The surface this nanobody covers is a mixed one: loops and the neighboring helix faces of a small DNA-binding protein, with acidic, hydroxyl-bearing, greasy and aromatic side chains close together and a lysine and an arginine at hand. The target is a helix-turn-helix protein from Ruminococcus, a fold that typically places one helix in the major groove of DNA.

Target sequence: MIINAKLIGKRIKEVRTARKMPQMLLAEKCDISDSYLSYIECGRKTPSLEVIIRIARELDTTVDSLLEGNQNTDTGTYEKEISEMMNDCSPYEKRVLYEMLHSMKVTIRQNRTLIESEIKTSIKAY

Starting nanobody sequence: QVQLVESGGGLVQAEGSLRLSCLVSGDVPDDATLGWYRQAPGKQREFVARINDKDDIYYADSVRGRFTISKDNSKKTLYLQMGSLQPEDTAVYYCRLRYDGSYWGQGTQVTVSS

Modelled complex:
Amino acid sequence: MIINAKLIGKRIKEVRTARKMPQMLLAEKCDISDSYLSYIECGRKTPSLEVIIRIARELDTTVDSLLEGNQNTDTGTYEKEISEMMNDCSPYEKRVLYEMLHSMKVTIRQNRTLIESEIKTSIKAY
Amino acid sequence: QVQLVESGGGLVQAEGSLRLSCLVSGDVPDDATLGWYRQAPGKQREFVARINDKDDIYYADSVRGRFTISKDNSKKTLYLQMGSLQPEDTAVYYCRLRYDGSYWGQGTQVTVSS
Repeated sequence: MIINAKLIGKRIKEVRTARKMPQMLLAEKCDISDSYLSYIECGRKTPSLEVIIRIARELDTTVDSLLEGNQNTDTGTYEKEISEMMNDCSPYEKRVLYEMLHSMKVTIRQNRTLIESEIKTSIKAY
Repeated sequence: QVQLVESGGGLVQAEGSLRLSCLVSGDVPDDATLGWYRQAPGKQREFVARINDKDDIYYADSVRGRFTISKDNSKKTLYLQMGSLQPEDTAVYYCRLRYDGSYWGQGTQVTVSS
């Protein structure tokens, strides 16, 4: 998989400027040179994992946010929809939904052969 | 390995001058940023000045106009020319190199007597 350094640099610059943080200050806080940060933001250099982590910490964001567009954008059809469903949930509702999903996953795996047999039987009858 | 060694510190009277040197040895990237920091007793280390590979220079407000940072790439040496020294400038002065991490010198003591 080829890393798109321009996407990483663009995302870093977007988050930094949203925080109104000068490039020079970010470079100092991340223990990197002014030129290295400049090259990262314009896509001429790919930051190491350690540097990406330091940048994410200083910008109060996640490594995943900085790597957007370089990761699998298809996290699964239902995973995104479940996440969106939970966005308006209280902490209590989220806890209940998590426990239900965990319990269902365990049950499905414990009964996989029975579930698969029922599906095969239904397809044949149809 | 990058190593930094400061020199040129000492005792000087108020309104006097000193020049600090920082010899940088090892595999030094061409695009490193170099700087001076200082730490007075009982205080946090503070920024003094920095210079990058494009010769962009920045000073702390407390030293602007009195201190001059420079470098000599052929000698791999960073300088801090300190003028109009005051007792408040008394501190251990540290050299710093930044590239993909930081390297620090051991520091050199500057003491300004009144």

Residues are numbered sequentially along each chain as shown, not by an antibody scheme. Every structure here is a computed model, and every effect on binding is a prediction drawn from such models, not a measurement.

In the starting model, CDR3 does much of the work. The binder's R96 and R98 form salt bridges with acidic target residues, Y99 pairs with the backbone of target S33 and hydrogen-bonds to target K45, and S102 hydrogen-bonds to target D31. From CDR1, the binder's D31 also reaches target K45, while R50 in CDR2 pairs with target D34. This design is the first baseline.

The first trial is S102I, near the end of CDR3, and the variant shows reduced predicted binding to the target. The serine hydrogen-bonds to target D31 and rests against it; isoleucine keeps only the contact. Elsewhere, binder residues T33 and Y37 lose their contacts, while Y99 gains one with target Y36. A likely reason for the loss is that a greasy side chain cannot offer the acid a polar partner. The baseline stays as it is.

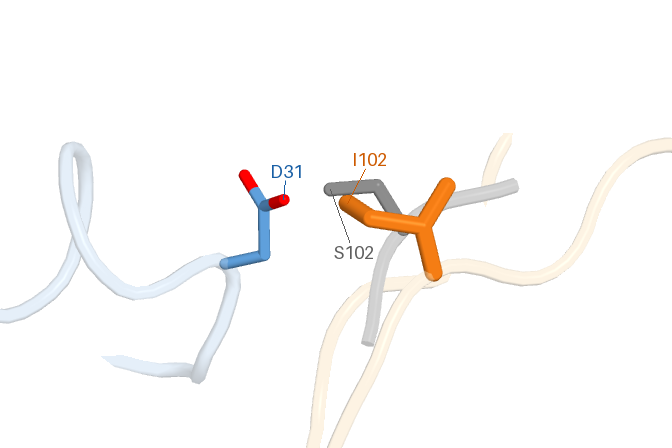
S102I in close-up, with the old side chain in gray, the new one in orange and target residue D31 in blue. Only one of the repeated predictions is pictured each time, with dashes for its possible hydrogen bonds; the text goes by what most predictions agree on, which may be fewer bonds.

Next comes Y99S, in the middle of CDR3. When it is modeled, the complex with the target is predicted to be stabilized, by a plain margin. Serine gives up the tyrosine's hydrogen bond to target K45 but keeps the backbone pairing with target S33. The binder's D30 now forms a salt bridge with that lysine, and its neighbor D31 settles against target Y36 and Y39. The smaller side chain may leave more room for these acids. T33 and Y37 lose the same contacts as in the previous trial, so that loss alone does not decide an outcome. Y99S is carried forward as the new baseline.

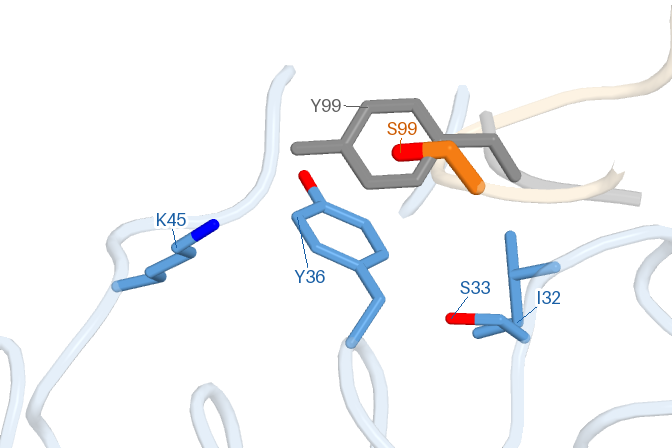
Y99S in close-up, with target residues I32, S33, Y36 and K45.

In the R50G variant, a CDR2 swap, the binder's hold on the target is predicted to be weaker. In the current baseline R50 no longer has a steady target contact, and glycine has none either. The changes are elsewhere: the salt bridge from D30 to target K45 disappears, as does the binder D31's contact with target Y36 and Y39, while T33 and Y37 regain their earlier contacts. The effect therefore looks indirect, and the contacts do not show how position 50 causes it. The baseline is kept.

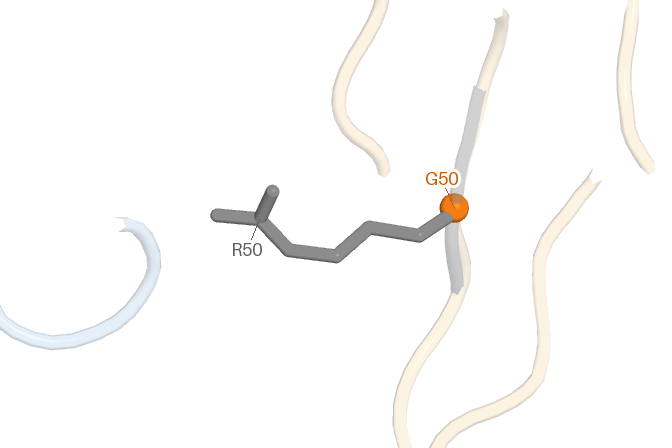
R50G in close-up, with the old binder laid onto the new pose and no target residue near enough to be drawn.

The R98F variant, in CDR3, shows strongly reduced predicted binding to the target. The arginine lies against target D31, I32 and S33, and its side chain hydrogen-bonds to the backbone of I32. Phenylalanine touches the same three residues without that bond, which its hydrocarbon ring cannot make. This may contribute to the drop, though one lost bond may not account for all of it. The baseline is unchanged.

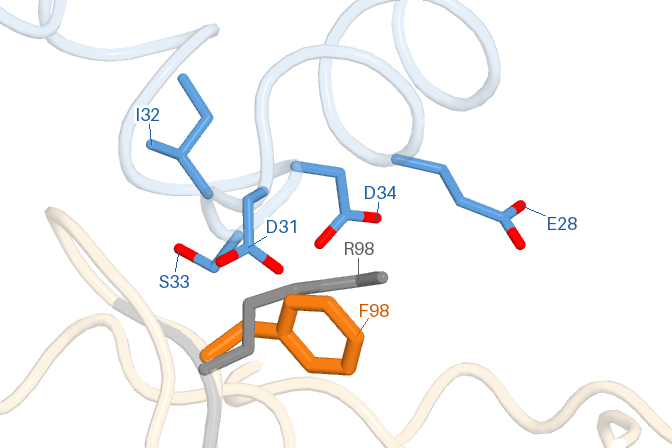
R98F in close-up, with target residues E28, D31, I32, S33 and D34.

When Y58G, in CDR2, is modeled, the complex with the target is predicted to be destabilized. Neither side chain has a steady target contact, yet the surroundings change: D30 loses its salt bridge with target K45, the binder's D31 loses target S35, and R98 loses target D31, while S102 gains contact with that same aspartate. Removing a large ring may unsettle the binder's own loops. The swap is not kept.

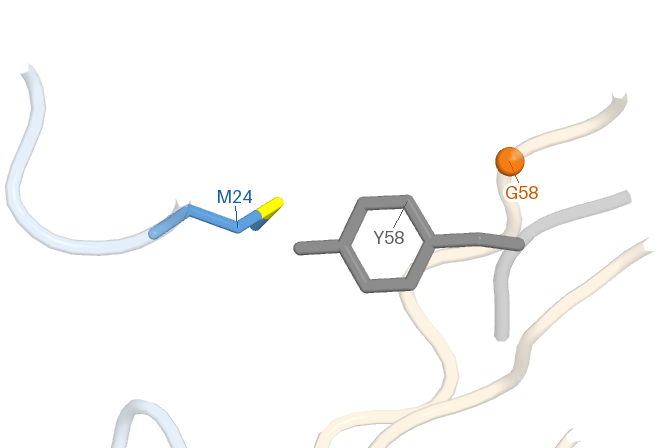
Y58G in close-up, with target residue M24.

At the same position, Y58F leaves the binder's predicted hold on the target essentially unchanged. Phenylalanine keeps the ring and drops only the hydroxyl, adding no more than a glancing contact with target M24. Beside the glycine result, this suggests that the ring matters here and the hydroxyl matters little. The baseline stands.

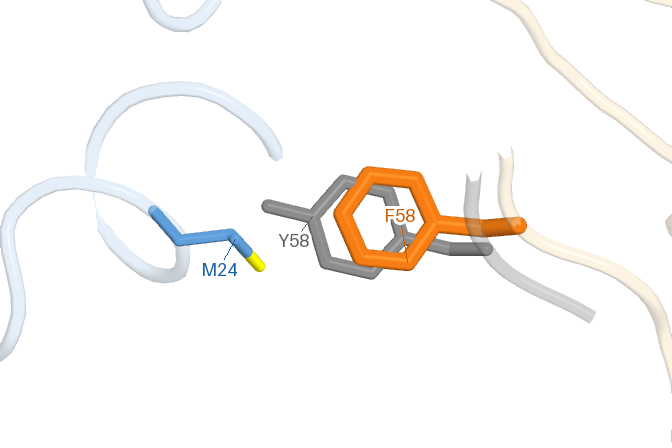
Y58F in close-up, with target residue M24.

The R98V variant shows reduced predicted binding to the target. Valine still touches target I32 and S33, but it loses target D31 and the hydrogen bond to the backbone of I32. The whole binder also moves: T33 and Y37 recover their early contacts, while D30 loses target K45 and the binder's D31 loses both its backbone bond to target S33 and its contact with target Y36. With so much changing together, the drop cannot be pinned on the valine's own contacts. The baseline remains.

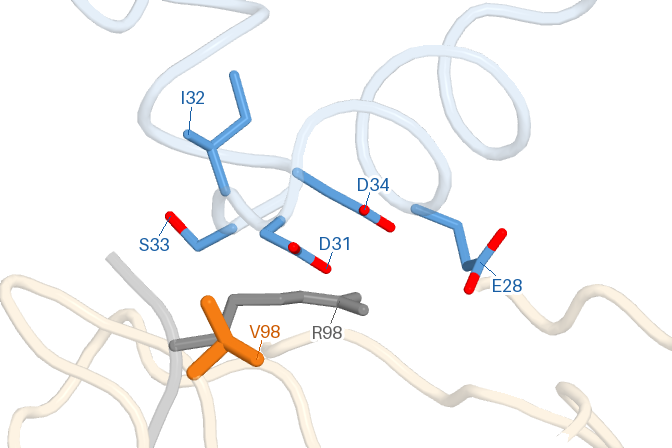
R98V in close-up, with target residues E28, D31, I32, S33 and D34.

When S102R is modeled, the complex with the target is predicted to be destabilized. On paper the swap looks attractive, since arginine replaces the serine's hydrogen bond to target D31 with a salt bridge and closer contact. The one recorded loss is R98's contact with target S33. These contacts do not explain the result, which is a useful reminder that an added salt bridge need not improve a design. The baseline keeps its serine.

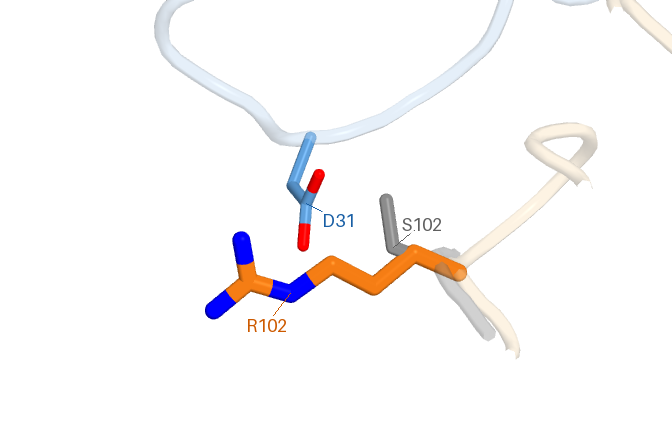
S102R in close-up, with target residue D31.

In the R96H variant, at the start of CDR3, the binder's hold on the target is predicted to be stronger. R96 forms a salt bridge with target D31; histidine makes no steady contact. R98 takes over the salt bridge with that aspartate, giving up its hydrogen bond to the backbone of target I32. Two arginines near one acid may have been partly redundant, with their like charges repelling each other. R96H joins Y99S in the new baseline.

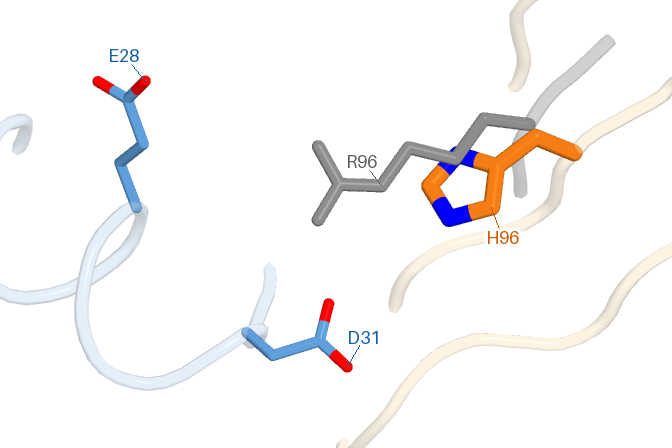
R96H in close-up, with target residues E28 and D31.

The D30T variant, in CDR1, shows reduced predicted binding to the target. The aspartate's salt bridge with target K45 is lost, and threonine finds no steady contact in its place. Being neutral, it cannot offer the lysine an opposite charge, which is the likely reason for the drop. The baseline keeps D30.

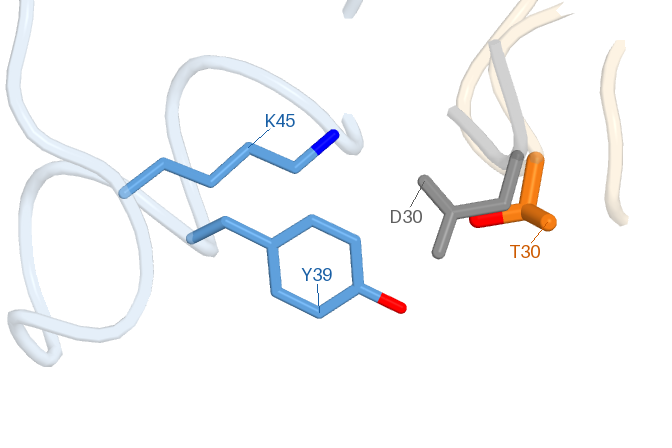
D30T in close-up, with target residues Y39 and K45.

When D30F is modeled, the complex with the target is predicted to be strongly destabilized. The salt bridge with target K45 goes again, but this time the new side chain does find a partner, lying against target Y39. That aromatic contact apparently does not make up for the missing negative charge. The baseline is retained.

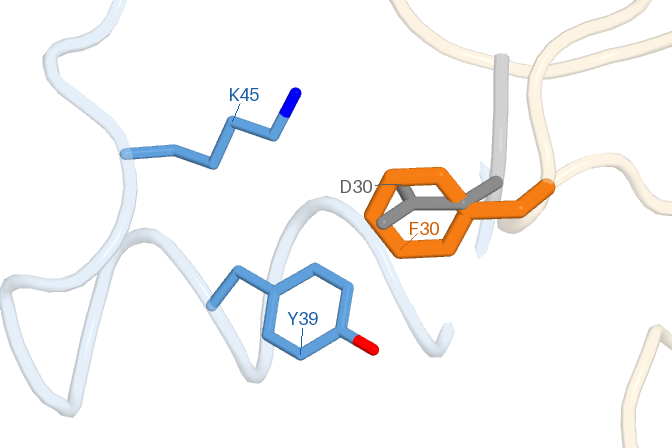
D30F in close-up, with target residues Y39 and K45.

In the R98L variant, the binder's hold on the target is predicted to be stronger. The arginine's salt bridge with target D31 is lost, while leucine keeps contact with D31, I32 and S33. Leucine may simply suit the greasy side chain of I32 well. The phenylalanine and valine swaps were modeled while R96 was still present and R98 still bonded to the I32 backbone, so side-chain shape and background cannot be separated. R98L enters the baseline beside Y99S and R96H.

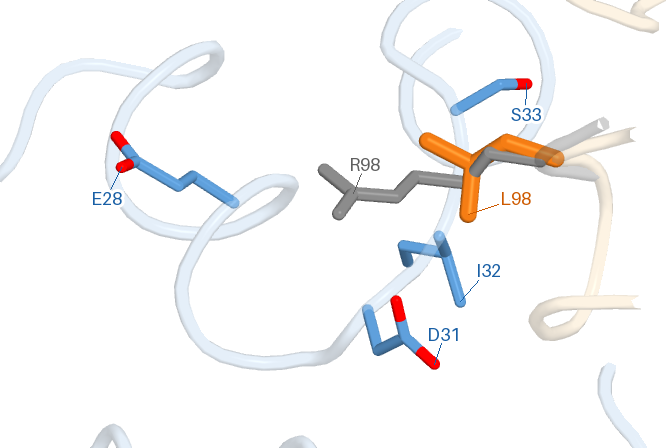
R98L in close-up, with target residues E28, D31, I32 and S33.

The D100Y variant, in CDR3, shows strongly reduced predicted binding to the target. Both residues rest against target Y36, and both make a backbone hydrogen bond to target R54. The listed contacts therefore do not explain the drop; losing a negative charge close to an arginine is one possibility. The baseline keeps D100.

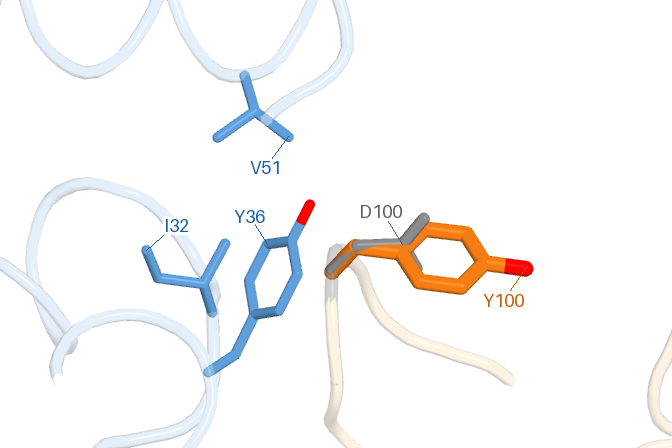
D100Y in close-up, with target residues I32, Y36 and V51.

When D31Q, in the binder's CDR1, is modeled, the complex with the target is predicted to be strongly destabilized. Glutamine keeps the backbone hydrogen bond to target S33 and the contacts with S35, Y36 and Y39. What disappears is the salt bridge with target K45, and D30 loses its own bridge to the same lysine. A neutral amide is a poor substitute for a carboxylate facing a positive charge. The baseline is unchanged.

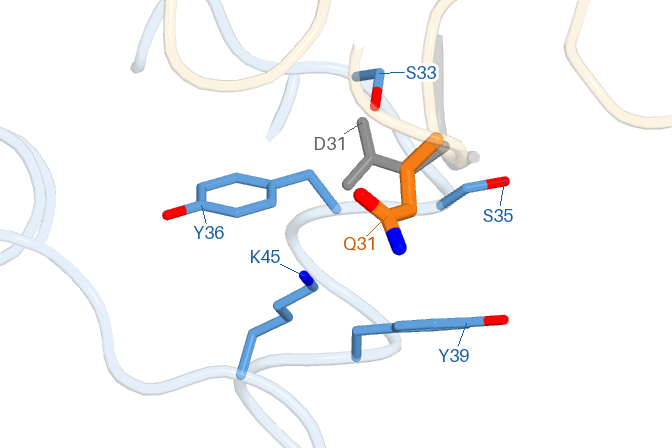
D31Q in close-up, with target residues S33, S35, Y36, Y39 and K45.

In the G101R variant, in CDR3, the binder's hold on the target is predicted to be about the same. Glycine only brushes target D31, I32 and R54, and arginine only brushes D31 and R54. The long, charged side chain finds no firm partner, which fits the flat result. The baseline stays.

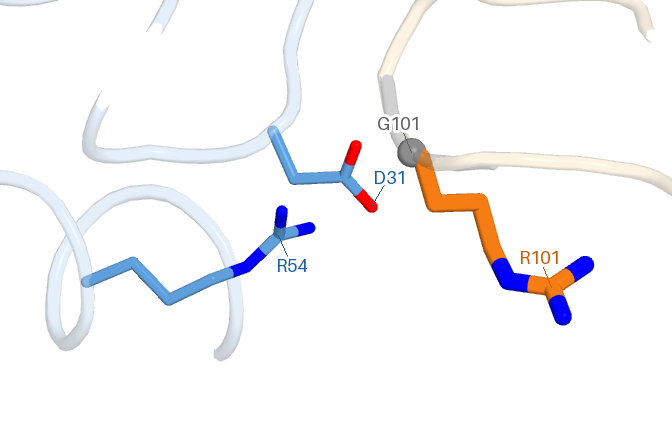
G101R in close-up, with target residues D31 and R54.

The T33D variant, in CDR1, shows essentially unchanged predicted binding to the target. Either side chain makes only light contact with target S33, so the added negative charge appears to gain nothing. The baseline keeps its threonine.

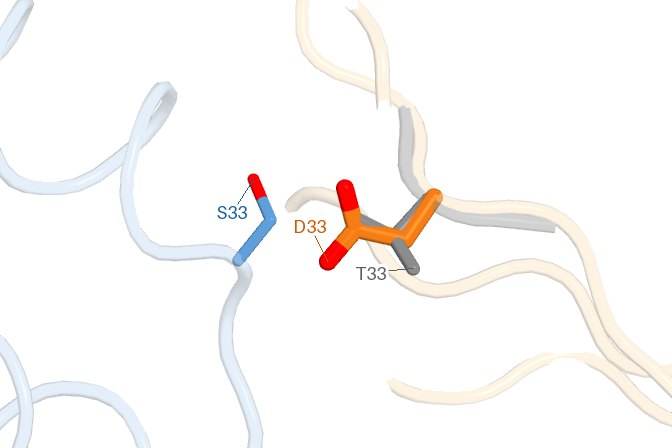
T33D in close-up, with target residue S33.

The overall best is therefore the starting nanobody with Y99S+R96H+R98L, and its predicted binding is far better than that of the start.

Final nanobody sequence: QVQLVESGGGLVQAEGSLRLSCLVSGDVPDDATLGWYRQAPGKQREFVARINDKDDIYYADSVRGRFTISKDNSKKTLYLQMGSLQPEDTAVYYCHLLSDGSYWGQGTQVTVSS

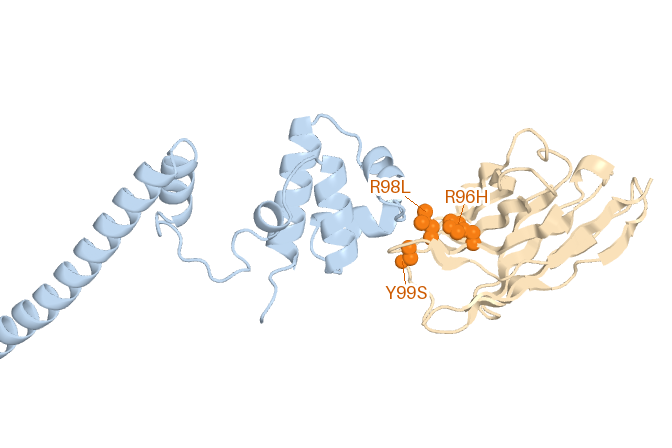
The whole final complex, with the target in pale blue, the binder in pale orange and the side chains that differ from the start as orange spheres.

The predictions favor a binder that brings negative charge to target K45. In CDR1, D30 and D31 both do this, and every neutral replacement tried there is expected to weaken binding; D31 also lies against target S35, Y36 and Y39. In CDR3, position 98 favors leucine over target D31, I32 and S33, at least once R96 is gone. Position 99 does better with a small serine than with tyrosine, keeping the backbone pairing with target S33. Position 96 favors histidine over arginine even without a steady contact of its own. Position 102 wants a small polar serine bonded to target D31, and neither isoleucine nor arginine replaces it well. D100, beside target Y36 and R54, is best left as aspartate, though the contacts do not say why. In CDR2, position 58 needs an aromatic ring, and R50 is better kept than cut to glycine, even though neither touches the target steadily in the baselines where they were tested. Positions 33 and 101 tolerate the swaps tried. The things to avoid are neutralizing the CDR1 acids, stripping side chains that may support the loops, and assuming that one more salt bridge or aromatic contact must help.